# Antibody variants against a bacterial acyl-CoA thioesterase

A threonine in the middle of a short glycine-threonine-threonine loop marked this site on a bacterial acyl-CoA thioesterase. Around it lay strands bearing aromatic and valine side chains, and a proline-containing loop near the C terminus.

Target sequence: MRFFSRKLIKPEDLNAHGTLFGGSVLAWIDEEAAIYVICQLGKSNIATKFMSEIDFVSSAKLGDIIEIGMETVHFGTTSITVKCEVRHKFTKQSIIRIDKIVFVHLDENGRPTPHGVSEPANE

Starting antibody Fv: VH: QVQLQQSGPRLVRPSQTLSLTCAISGDSISSTNVGWSWIRQSPSRGLEWLGRTNPEFKDFNYYAVSVKSRITVNPDTSRNQFTLQLNSVTPEDTALYYCARGERTLYDVDYFDYWGQGTLVTVSS VL: QSALTQPASVSGSPGQSITISCTGTSSDVGNLPYVSWYQQHPDKAPKVLLYDVSKRPSGVSSRFSGSKSGNTASLTISGLQAEDQADYHCSSAVSGDKDVFGGGTKLTVL

Predicted structure:
């Protein structure tokens, strides 16, 4: 798993209880996963099709530094499945895990179409 | 009811081309969200997936690495059938050959819900 | 091409539950949640029992259930019956448009 993003947790990122707001993290995950998939496929016309259960393992608070990691699980014909972990940068303690996020490559009519990729890219 | 009926020769000489046909009834070869595969079975190797055609996508076929230099899977939409051609066969290609329909899951992965009856192909001089 | 490891044989008595394992690597089973199971009687084509680890197609008995833990998927047959005597194959979809099968397990009903 490669960790691409780092976030310093700011007051606007917190819920009323003073811990990291789950909605903020999910938005960051979706953006980071989309960028990851665009880079892996070399295709920008993609859509999120499905996201598995979200395992909220622990929390973060003001001033914590977190990182978001992505890894390819499977290349389908028209799709790619990735997994995600959000963790504390320095302790490596997991905050969120998502086992499967499925993206689909689309043609100009919004229909699933083959992307032609079968092996991970490191770049 | 979907049925897959296989046909083709049961004996092939080494270095020749093995050619099998799978005729589909009760479904269209152009159906969306399905793939059409060839799978073989031998005592030494068990079940071995060989290749797939997805006619809903133009010119789109996938082949197992072990055979990809020798294999072709061709759809024939006008006859509602697909074929296997395996070039330059050796006795190691002796196996029971099946065609199968792959139903595509939510994760874009096939499981094989309908199988042909099997064709035992012997490669020998 | 990766192989999935299954025990060569298992046995059980009528009415018992038995479990057949399918073990791969992180890239075969652990990272790929897409395990299917097939039943094959002698001289017959395989028949799908489960897909996506635990889902049953229409017409498959609820006596067949599936699970996955780490790099191991499991098929459980409850209420074992004489007609369950057959070969059982697991499969997984590997990245790069490959399907990989296990070596098969012969189930004997005593």
């Amino acid at each position: 798993m490669r960790f691409f993003s780092r976030k310093l947790i700011k007051p606007e990122d917190l819920n009323a209880h003073g811990t990291l707001f789950g909605g903020s993290v999910l938005a960051w995950i979706d953006e980071e996963a989309a960028i990851y998939v665009i880079c892996q496929l070399g295709k920008s016309n993609i859509a999120t099709k499905f996201m598995s259960e979200i395992d909220f393992v622990s929390s973060a608070k003001l001033g914590d530094i977190i990182e978001i990691g992505m890894e390819t699980v499977h290349f389908g014909t028209t799709s790619i499945t990735v997994k995600c972990e959000v963790r504390h940068k320095f302790t490596k303690q997991s905050i969120i895990r998502i086992d499967k996020i499925v993206f689909v490559h689309l043609d100009e009519n919004g229909r699933p179409t083959p992307h032609g990729v079968s092996e991970p890219a490191n770049e | 009811q979907v049925q897959l009926q296989q046909s083709g020769p049961r004996l092939v000489r080494p270095s020749q081309t093995l050619s099998l046909t799978c005729a589909i009834s009760g479904d269209s070869i152009s159906s969306t969200n399905v793939g059409w595969s060839w799978i073989r079975q031998s005592p030494s190797r068990g079940l071995e997936w060989l290749g797939r055609t997805n006619p809903e996508f133009k010119d789109f076929n996938y082949y197992a690495v072990s055979v990809k230099s020798r294999i072709t899977v061709n759809p024939d939409t006008s006859r509602n059938q697909f074929t296997l051609q395996l070039n330059s066969v050796t006795p190691e290609d002796t196996a029971l050959y099946y065609c199968a329909r792959g139903e595509r899951t939510l994760y874009d992965v096939d499981y094989f819900d309908y199988w042909g009856q099997g064709t035992l192909v012997t490669v020998s001089s | 091409q990766s192989a999935l490891t299954q025990p060569a044989s298992v046995s059980g008595s009528p009415g018992q539950s038995i479990t057949i394992s399918c073990t791969g690597t992180s890239s075969d089973v652990g990272n790929l949640p897409y395990v299917s199971w097939y039943q094959q009687h002698p001289d017959k084509a395989p028949k799908v029992l489960l897909y996506d680890v635990s889902k049953r197609p229409s017409g498959v008995s609820s006596r067949f259930s599936g699970s996955k833990s780490g790099n191991t998927a499991s098929l459980t047959i409850s209420g074992l019956q004489a007609e369950d005597q057959a070969d059982y194959h697991c499969s997984s979809a590997v990245s790069g448009d490959k399907d990989v099968f296990g070596g098969g397990t012969k189930l004997t009903v005593l």

Residues labelled heavy or light belong to the antibody and all others to the target, with sequential numbering along each chain. All structures were predicted by computer, and all outcomes came from scoring their interfaces rather than from measurement. Each round applied one or two swaps to the baseline, the best design up to that point.

Round 1. Heavy F57L with light S95I lowered predicted affinity. Heavy Phe57 had rested against Thr77, Thr78 and Pro114, while light Ser95 had hydrogen-bonded to the Phe75 backbone. Leucine lacks a flat ring and isoleucine a hydroxyl, so either loss could have mattered, but the variant could not be placed reliably.

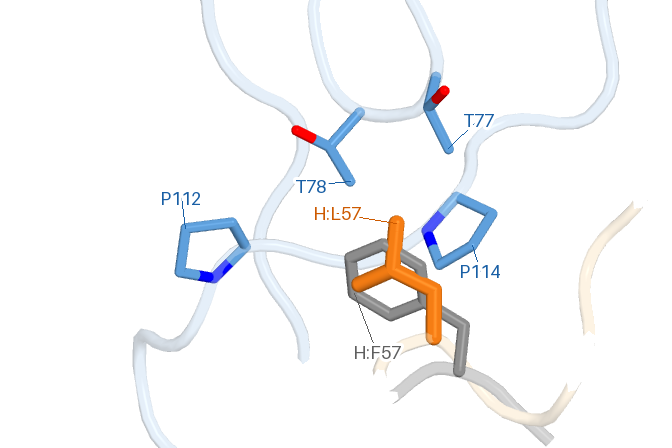
Heavy F57L near Thr77, Thr78 and Pro114, with the old side chain gray, the new one orange and target residues blue. Throughout, dashed lines are the polar contacts of just the one model drawn; a bond that most other predictions lack is treated as absent in the text.

Round 2. Heavy V109W and light G96A gave a poorer predicted binder. Heavy Val109 had lain against His74, and light Gly96 had grazed Phe75 and Ser118. Both swaps added bulk, which may have crowded the site, although no dependable pose emerged to show it.

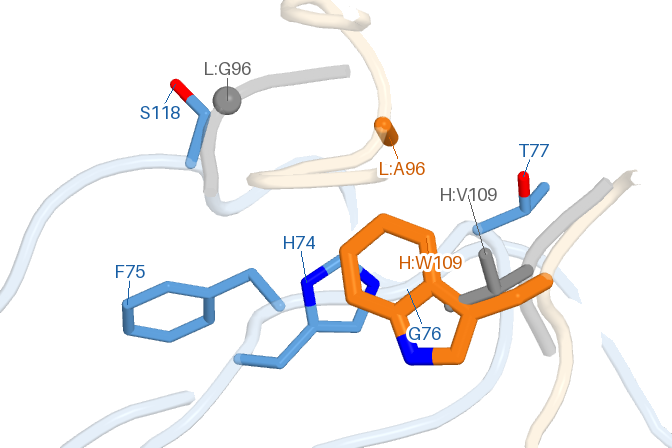
Light G96A and heavy V109W, overlaid on the earlier pose near His74, Phe75 and Ser118.

Round 3. With heavy R52Q and heavy Y107T, predicted binding was weaker. Heavy Arg52 had made no consistent target contact, whereas heavy Tyr107 had covered Phe50, Lys100 and Val102. The new pose was uncertain, and the two effects could not be separated.

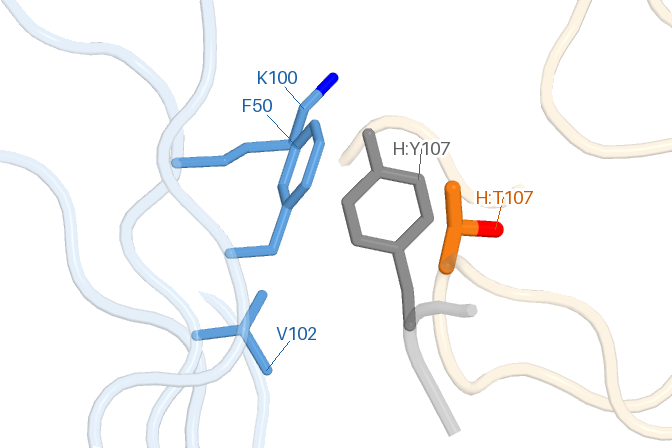
Heavy Y107T, overlaid on the earlier pose beside Phe50, Lys100 and Val102.

Round 4. Heavy F57P alone was inferior by the score. Proline restricts the backbone and offers no aromatic face to Thr77, Thr78 and Pro114. Either property might explain why the variant found no convincing position.

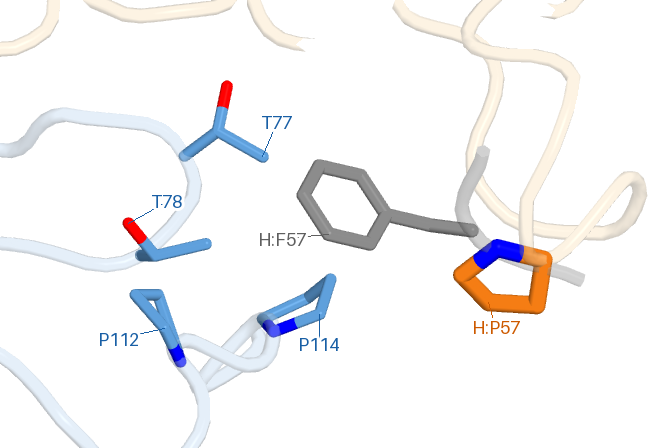
Heavy F57P, overlaid on the earlier pose near Thr77, Thr78 and Pro114.

Round 5. Heavy Y107D made the modelled interface deteriorate. A short, charged side chain probably suited the nonpolar surface of Phe50 and Val102 less than the tyrosine ring had, though the new contacts could not be established.

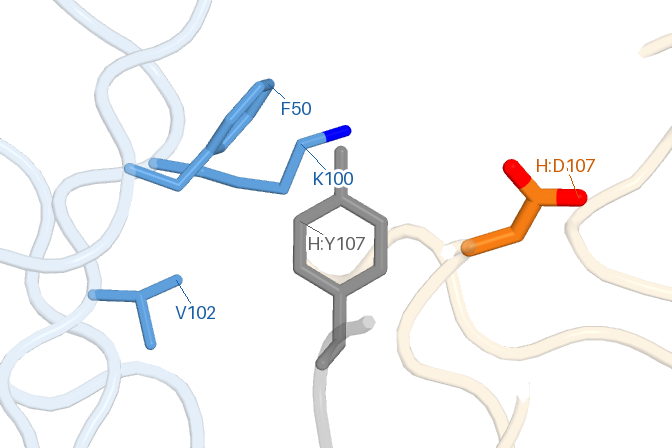
Heavy Y107D, overlaid on the earlier pose beside Phe50, Lys100 and Val102.

Round 6. Light A93S and light D97N left predicted affinity about level. Light residue 93 only brushed His74 before and after. Light Asn97 packed against Gly76 and hydrogen-bonded to the Thr77 backbone, where the aspartate had made only glancing contact. These additions brought no clear benefit, and neither swap was kept.

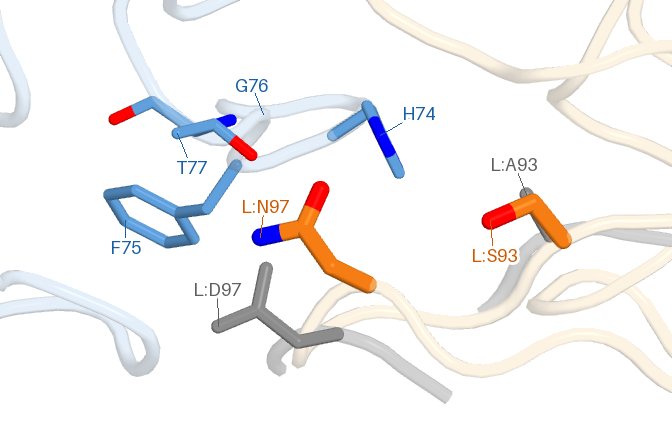
Light D97N and light A93S beside His74, Phe75, Gly76 and Thr77.

Round 7. After heavy D108N and light D97Y, predicted affinity fell. Heavy Asp108 had hydrogen-bonded to Ser79 and the backbone of Thr77 and Thr78. A carboxylate can accept several bonds from such a loop, and asparagine trades one accepting oxygen for a donor group. The bulky light Tyr97 may also have interfered, but the pose was too uncertain to tell.

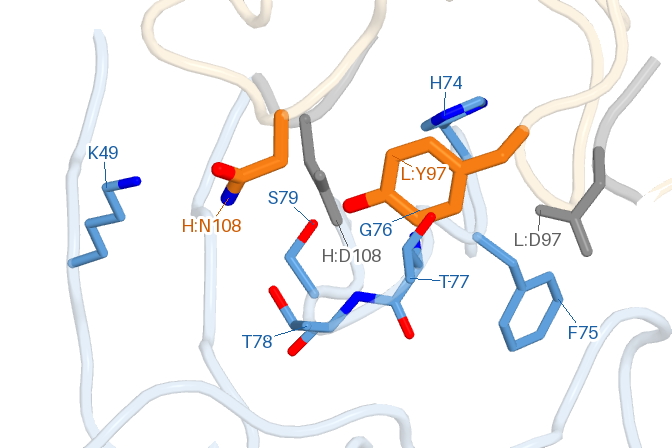
Heavy D108N and light D97Y, overlaid on the earlier pose along His74 to Ser79.

Round 8. With heavy F57Y and light G96N, predicted affinity rose, and the pair entered the baseline. Heavy Tyr57 preserved the packing against Thr77, Thr78 and Pro114. Where glycine had hardly reached the target, light Asn96 formed a backbone-to-backbone hydrogen bond with Phe75 and further bonds to Ser118 and the backbone of Gly76 and Val117. Light Ser95 also gained a bond to the Ser118 backbone. This network made asparagine the likelier contributor, although neither swap was tested alone.

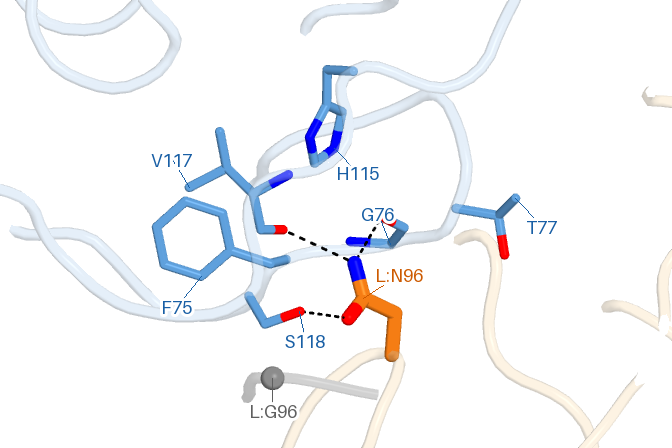
Light G96N among Phe75, Gly76, Val117 and Ser118, with the old binder overlaid on the new pose.

Round 9. Heavy Y107L left predicted binding essentially unchanged and was not adopted. Leucine kept none of the tyrosine's steady contacts, but packing changed elsewhere: heavy Phe60 reached Gly116, for example, while heavy Val109 left His74. The ring's contacts thus seemed dispensable, perhaps because other residues compensated.

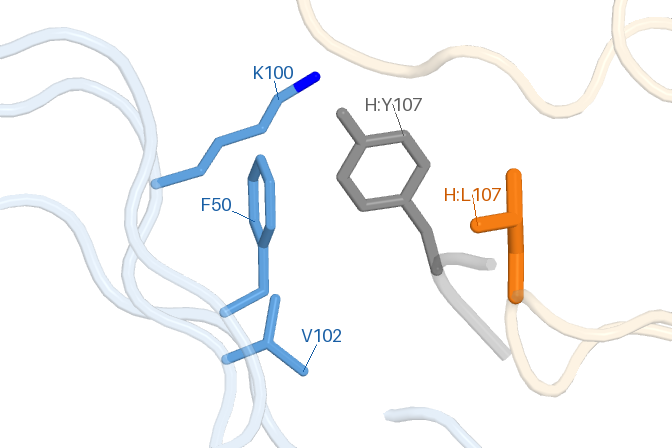
Heavy Y107L beside Phe50, Lys100 and Val102.

Round 10. Heavy L106I and light Y34F improved the modelled interface, and both were carried forward. Heavy Ile106 retained Phe50 and added Lys49, while light Phe34 retained His74 and added Val73. Removing the hydroxyl may have let the ring settle against the nonpolar valine, though its share of the gain was unknown. Elsewhere, heavy Phe60 and heavy Tyr62 gained contacts with Thr77, while light Ser95 and light Asn96 lost some hydrogen bonds.

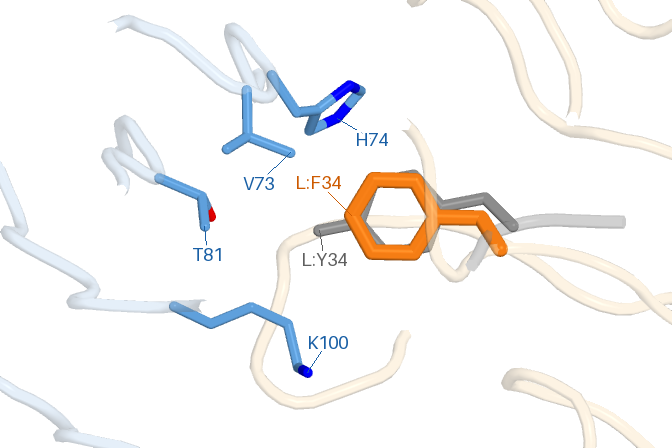
Light Y34F near Val73, His74, Thr81 and Lys100.

Round 11. Light L32I together with light F34Y was inferior by the score. Both positions lost their packing against Val73, the pose moved, and heavy Phe60 and heavy Tyr62 let go of Thr77. This agreed with a preference for phenylalanine at light 34, but the altered branching at light 32 could also have been responsible.

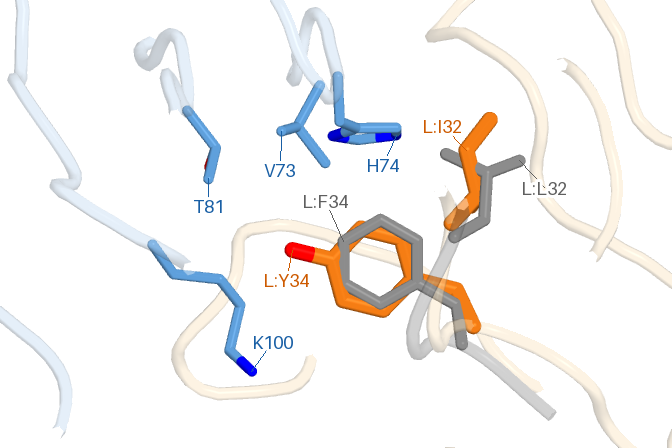
Light F34Y and light L32I near Val73, His74, Thr81 and Lys100.

Round 12. Heavy D108R and light F34H produced a far poorer predicted binder, with no reliable placement. Arginine put a long, positive side chain where aspartate had bonded to the loop around Thr77, and histidine offered Val73 a more polar ring. Both were plausible mismatches.

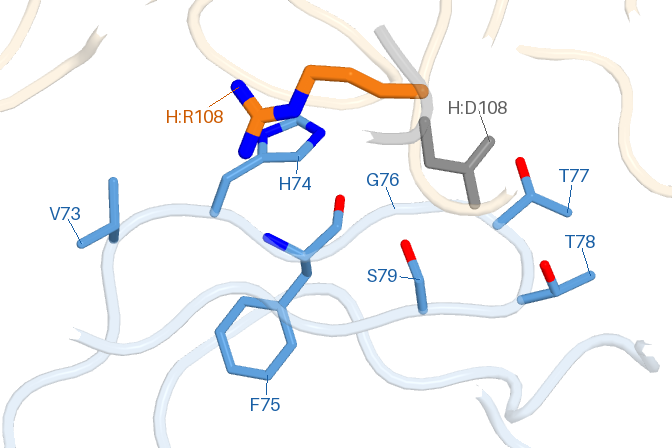
Heavy D108R, overlaid on the earlier pose near Gly76, Thr77, Thr78 and Ser79.

Round 13. On light F34V and light N96F, predicted affinity fell sharply. The small light Val34 had no lasting contact with the target. Light Phe96 lay against Gly76, Thr77, Gly116 and Ser118 but lacked asparagine's bond to the Phe75 backbone. The antibody shifted and heavy Tyr107 left Phe50, so the new packing apparently could not offset the losses.

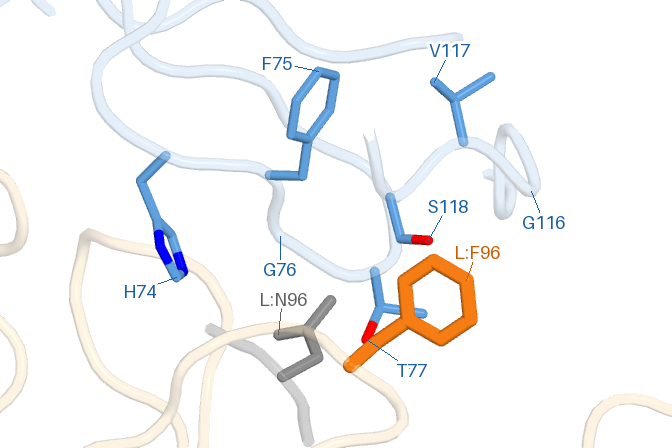
Light N96F among Phe75, Gly76, Thr77, Gly116 and Ser118.

Round 14. Light V94L made predicted binding stronger and joined the baseline. Its own contacts did little to explain this, since valine had only skimmed His74 and leucine only skimmed Val73 and His74. The effect may have been indirect: light Phe34 reached Lys100, light Ser95 regained its bond to the Ser118 backbone, and light Asn96 recovered its backbone pairing with Phe75. Some contacts with Thr77 and Val73 were lost in exchange.

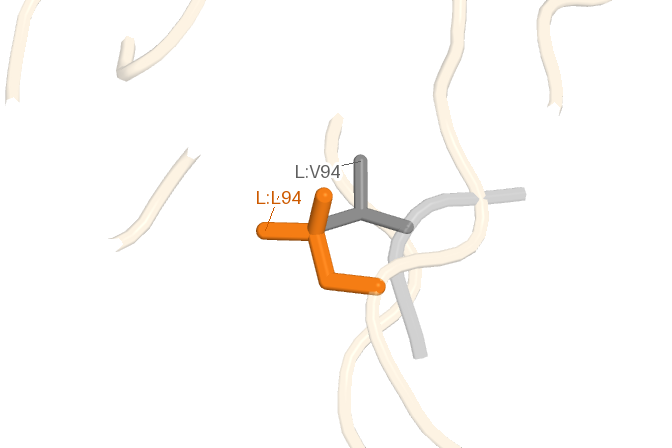
Light V94L, with no target residue close enough to be drawn.

Round 15. Heavy Y107W gave weaker predicted binding. Tryptophan met Phe50, Lys100 and Val102 just as tyrosine had, so the contacts offered no explanation. The larger ring may simply have fitted less comfortably.

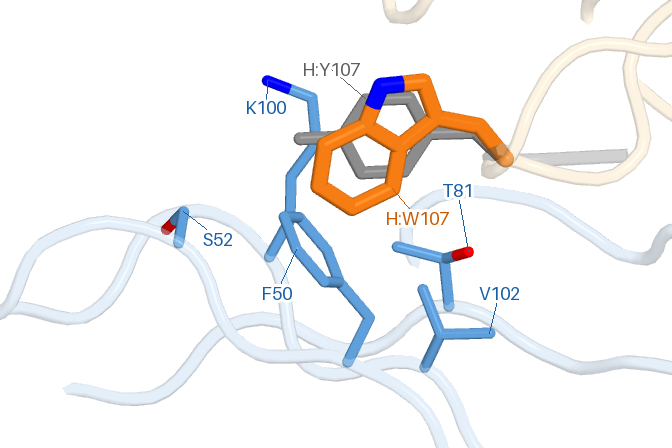
Heavy Y107W beside Phe50, Lys100 and Val102.

Round 16. With heavy F60L and heavy D108L, the modelled interface deteriorated greatly, and no trustworthy pose remained. Heavy Phe60 had leaned on Pro114. Leucine at heavy 108 could not reproduce aspartate's side-chain hydrogen bonds along Thr77, Thr78 and Ser79, which was probably the larger loss, although the pairing left that unproven.

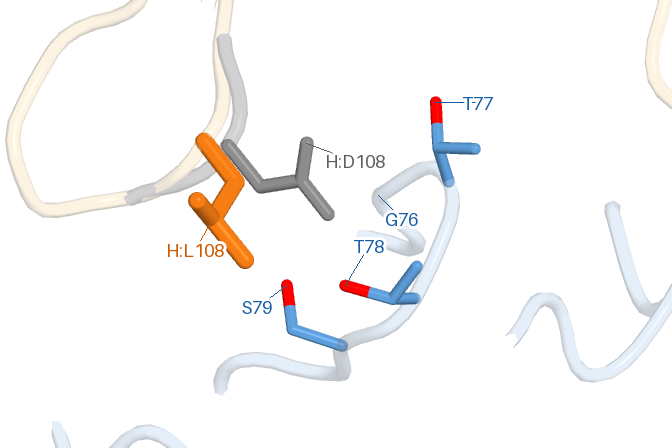
Heavy D108L, overlaid on the earlier pose near Gly76, Thr77, Thr78 and Ser79.

Round 17. Heavy G35W plus heavy Y107D was far inferior by the score. Heavy Trp35 reached Thr77, which glycine had not, and heavy Asp107 formed a salt bridge with Lys100 and a hydrogen bond to Thr81. However, heavy 107 gave up Phe50 and Val102, and packing was lost between heavy Tyr57 and Thr77, heavy Asp108 and Ser79, and light Phe34 and Lys100. The new bonds may not have repaid the cost of burying a charge, or tryptophan may have displaced its neighbours.

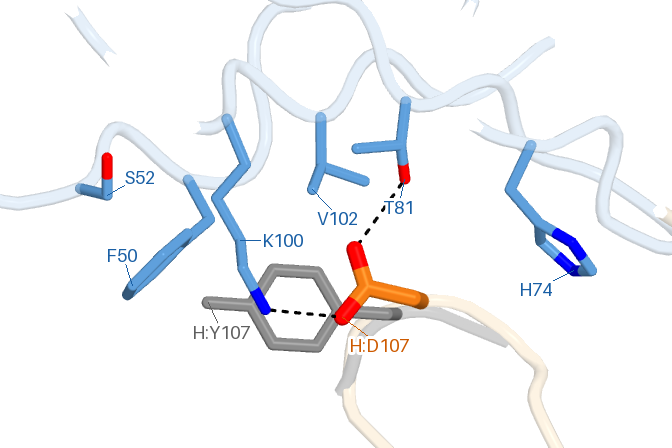
Heavy Y107D near Phe50, Thr81, Lys100 and Val102.

The best design overall came from round 14 and was a far better predicted binder than the start, with a confidently modelled interface. It carried heavy F57Y and L106I, and light Y34F, V94L and G96N.

Final antibody Fv: VH: QVQLQQSGPRLVRPSQTLSLTCAISGDSISSTNVGWSWIRQSPSRGLEWLGRTNPEYKDFNYYAVSVKSRITVNPDTSRNQFTLQLNSVTPEDTALYYCARGERTIYDVDYFDYWGQGTLVTVSS VL: QSALTQPASVSGSPGQSITISCTGTSSDVGNLPFVSWYQQHPDKAPKVLLYDVSKRPSGVSSRFSGSKSGNTASLTISGLQAEDQADYHCSSALSNDKDVFGGGTKLTVL

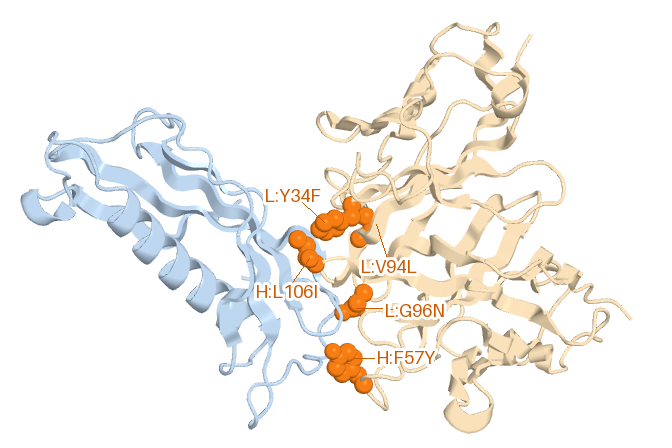
The whole final complex, with the target pale blue, the binder pale orange and side chains that differ from the start as orange spheres.

The predictions favored small polar side chains that bonded to the target's backbone: aspartate at heavy 108 for Thr77 to Ser79, and asparagine at light 96, beside serine at light 95, for Phe75, Gly76, Val117 and Ser118. Around these they favored aromatic rings at heavy 57 and 60 against Pro114, phenylalanine at light 34 against Val73 and His74, and branched nonpolar residues at heavy 106 and 109 against Phe50 and His74 respectively. Leucine was preferred to valine at light 94, and heavy 107 accepted tyrosine or leucine about equally.

The clearest choices to avoid, each tested alone, were proline at heavy 57 and aspartate or tryptophan at heavy 107. On the less direct evidence of paired swaps, the predictions also disfavored replacing heavy Asp108, putting a small or more polar residue at light 34, and adding large rings at heavy 35, heavy 109, light 96 or light 97.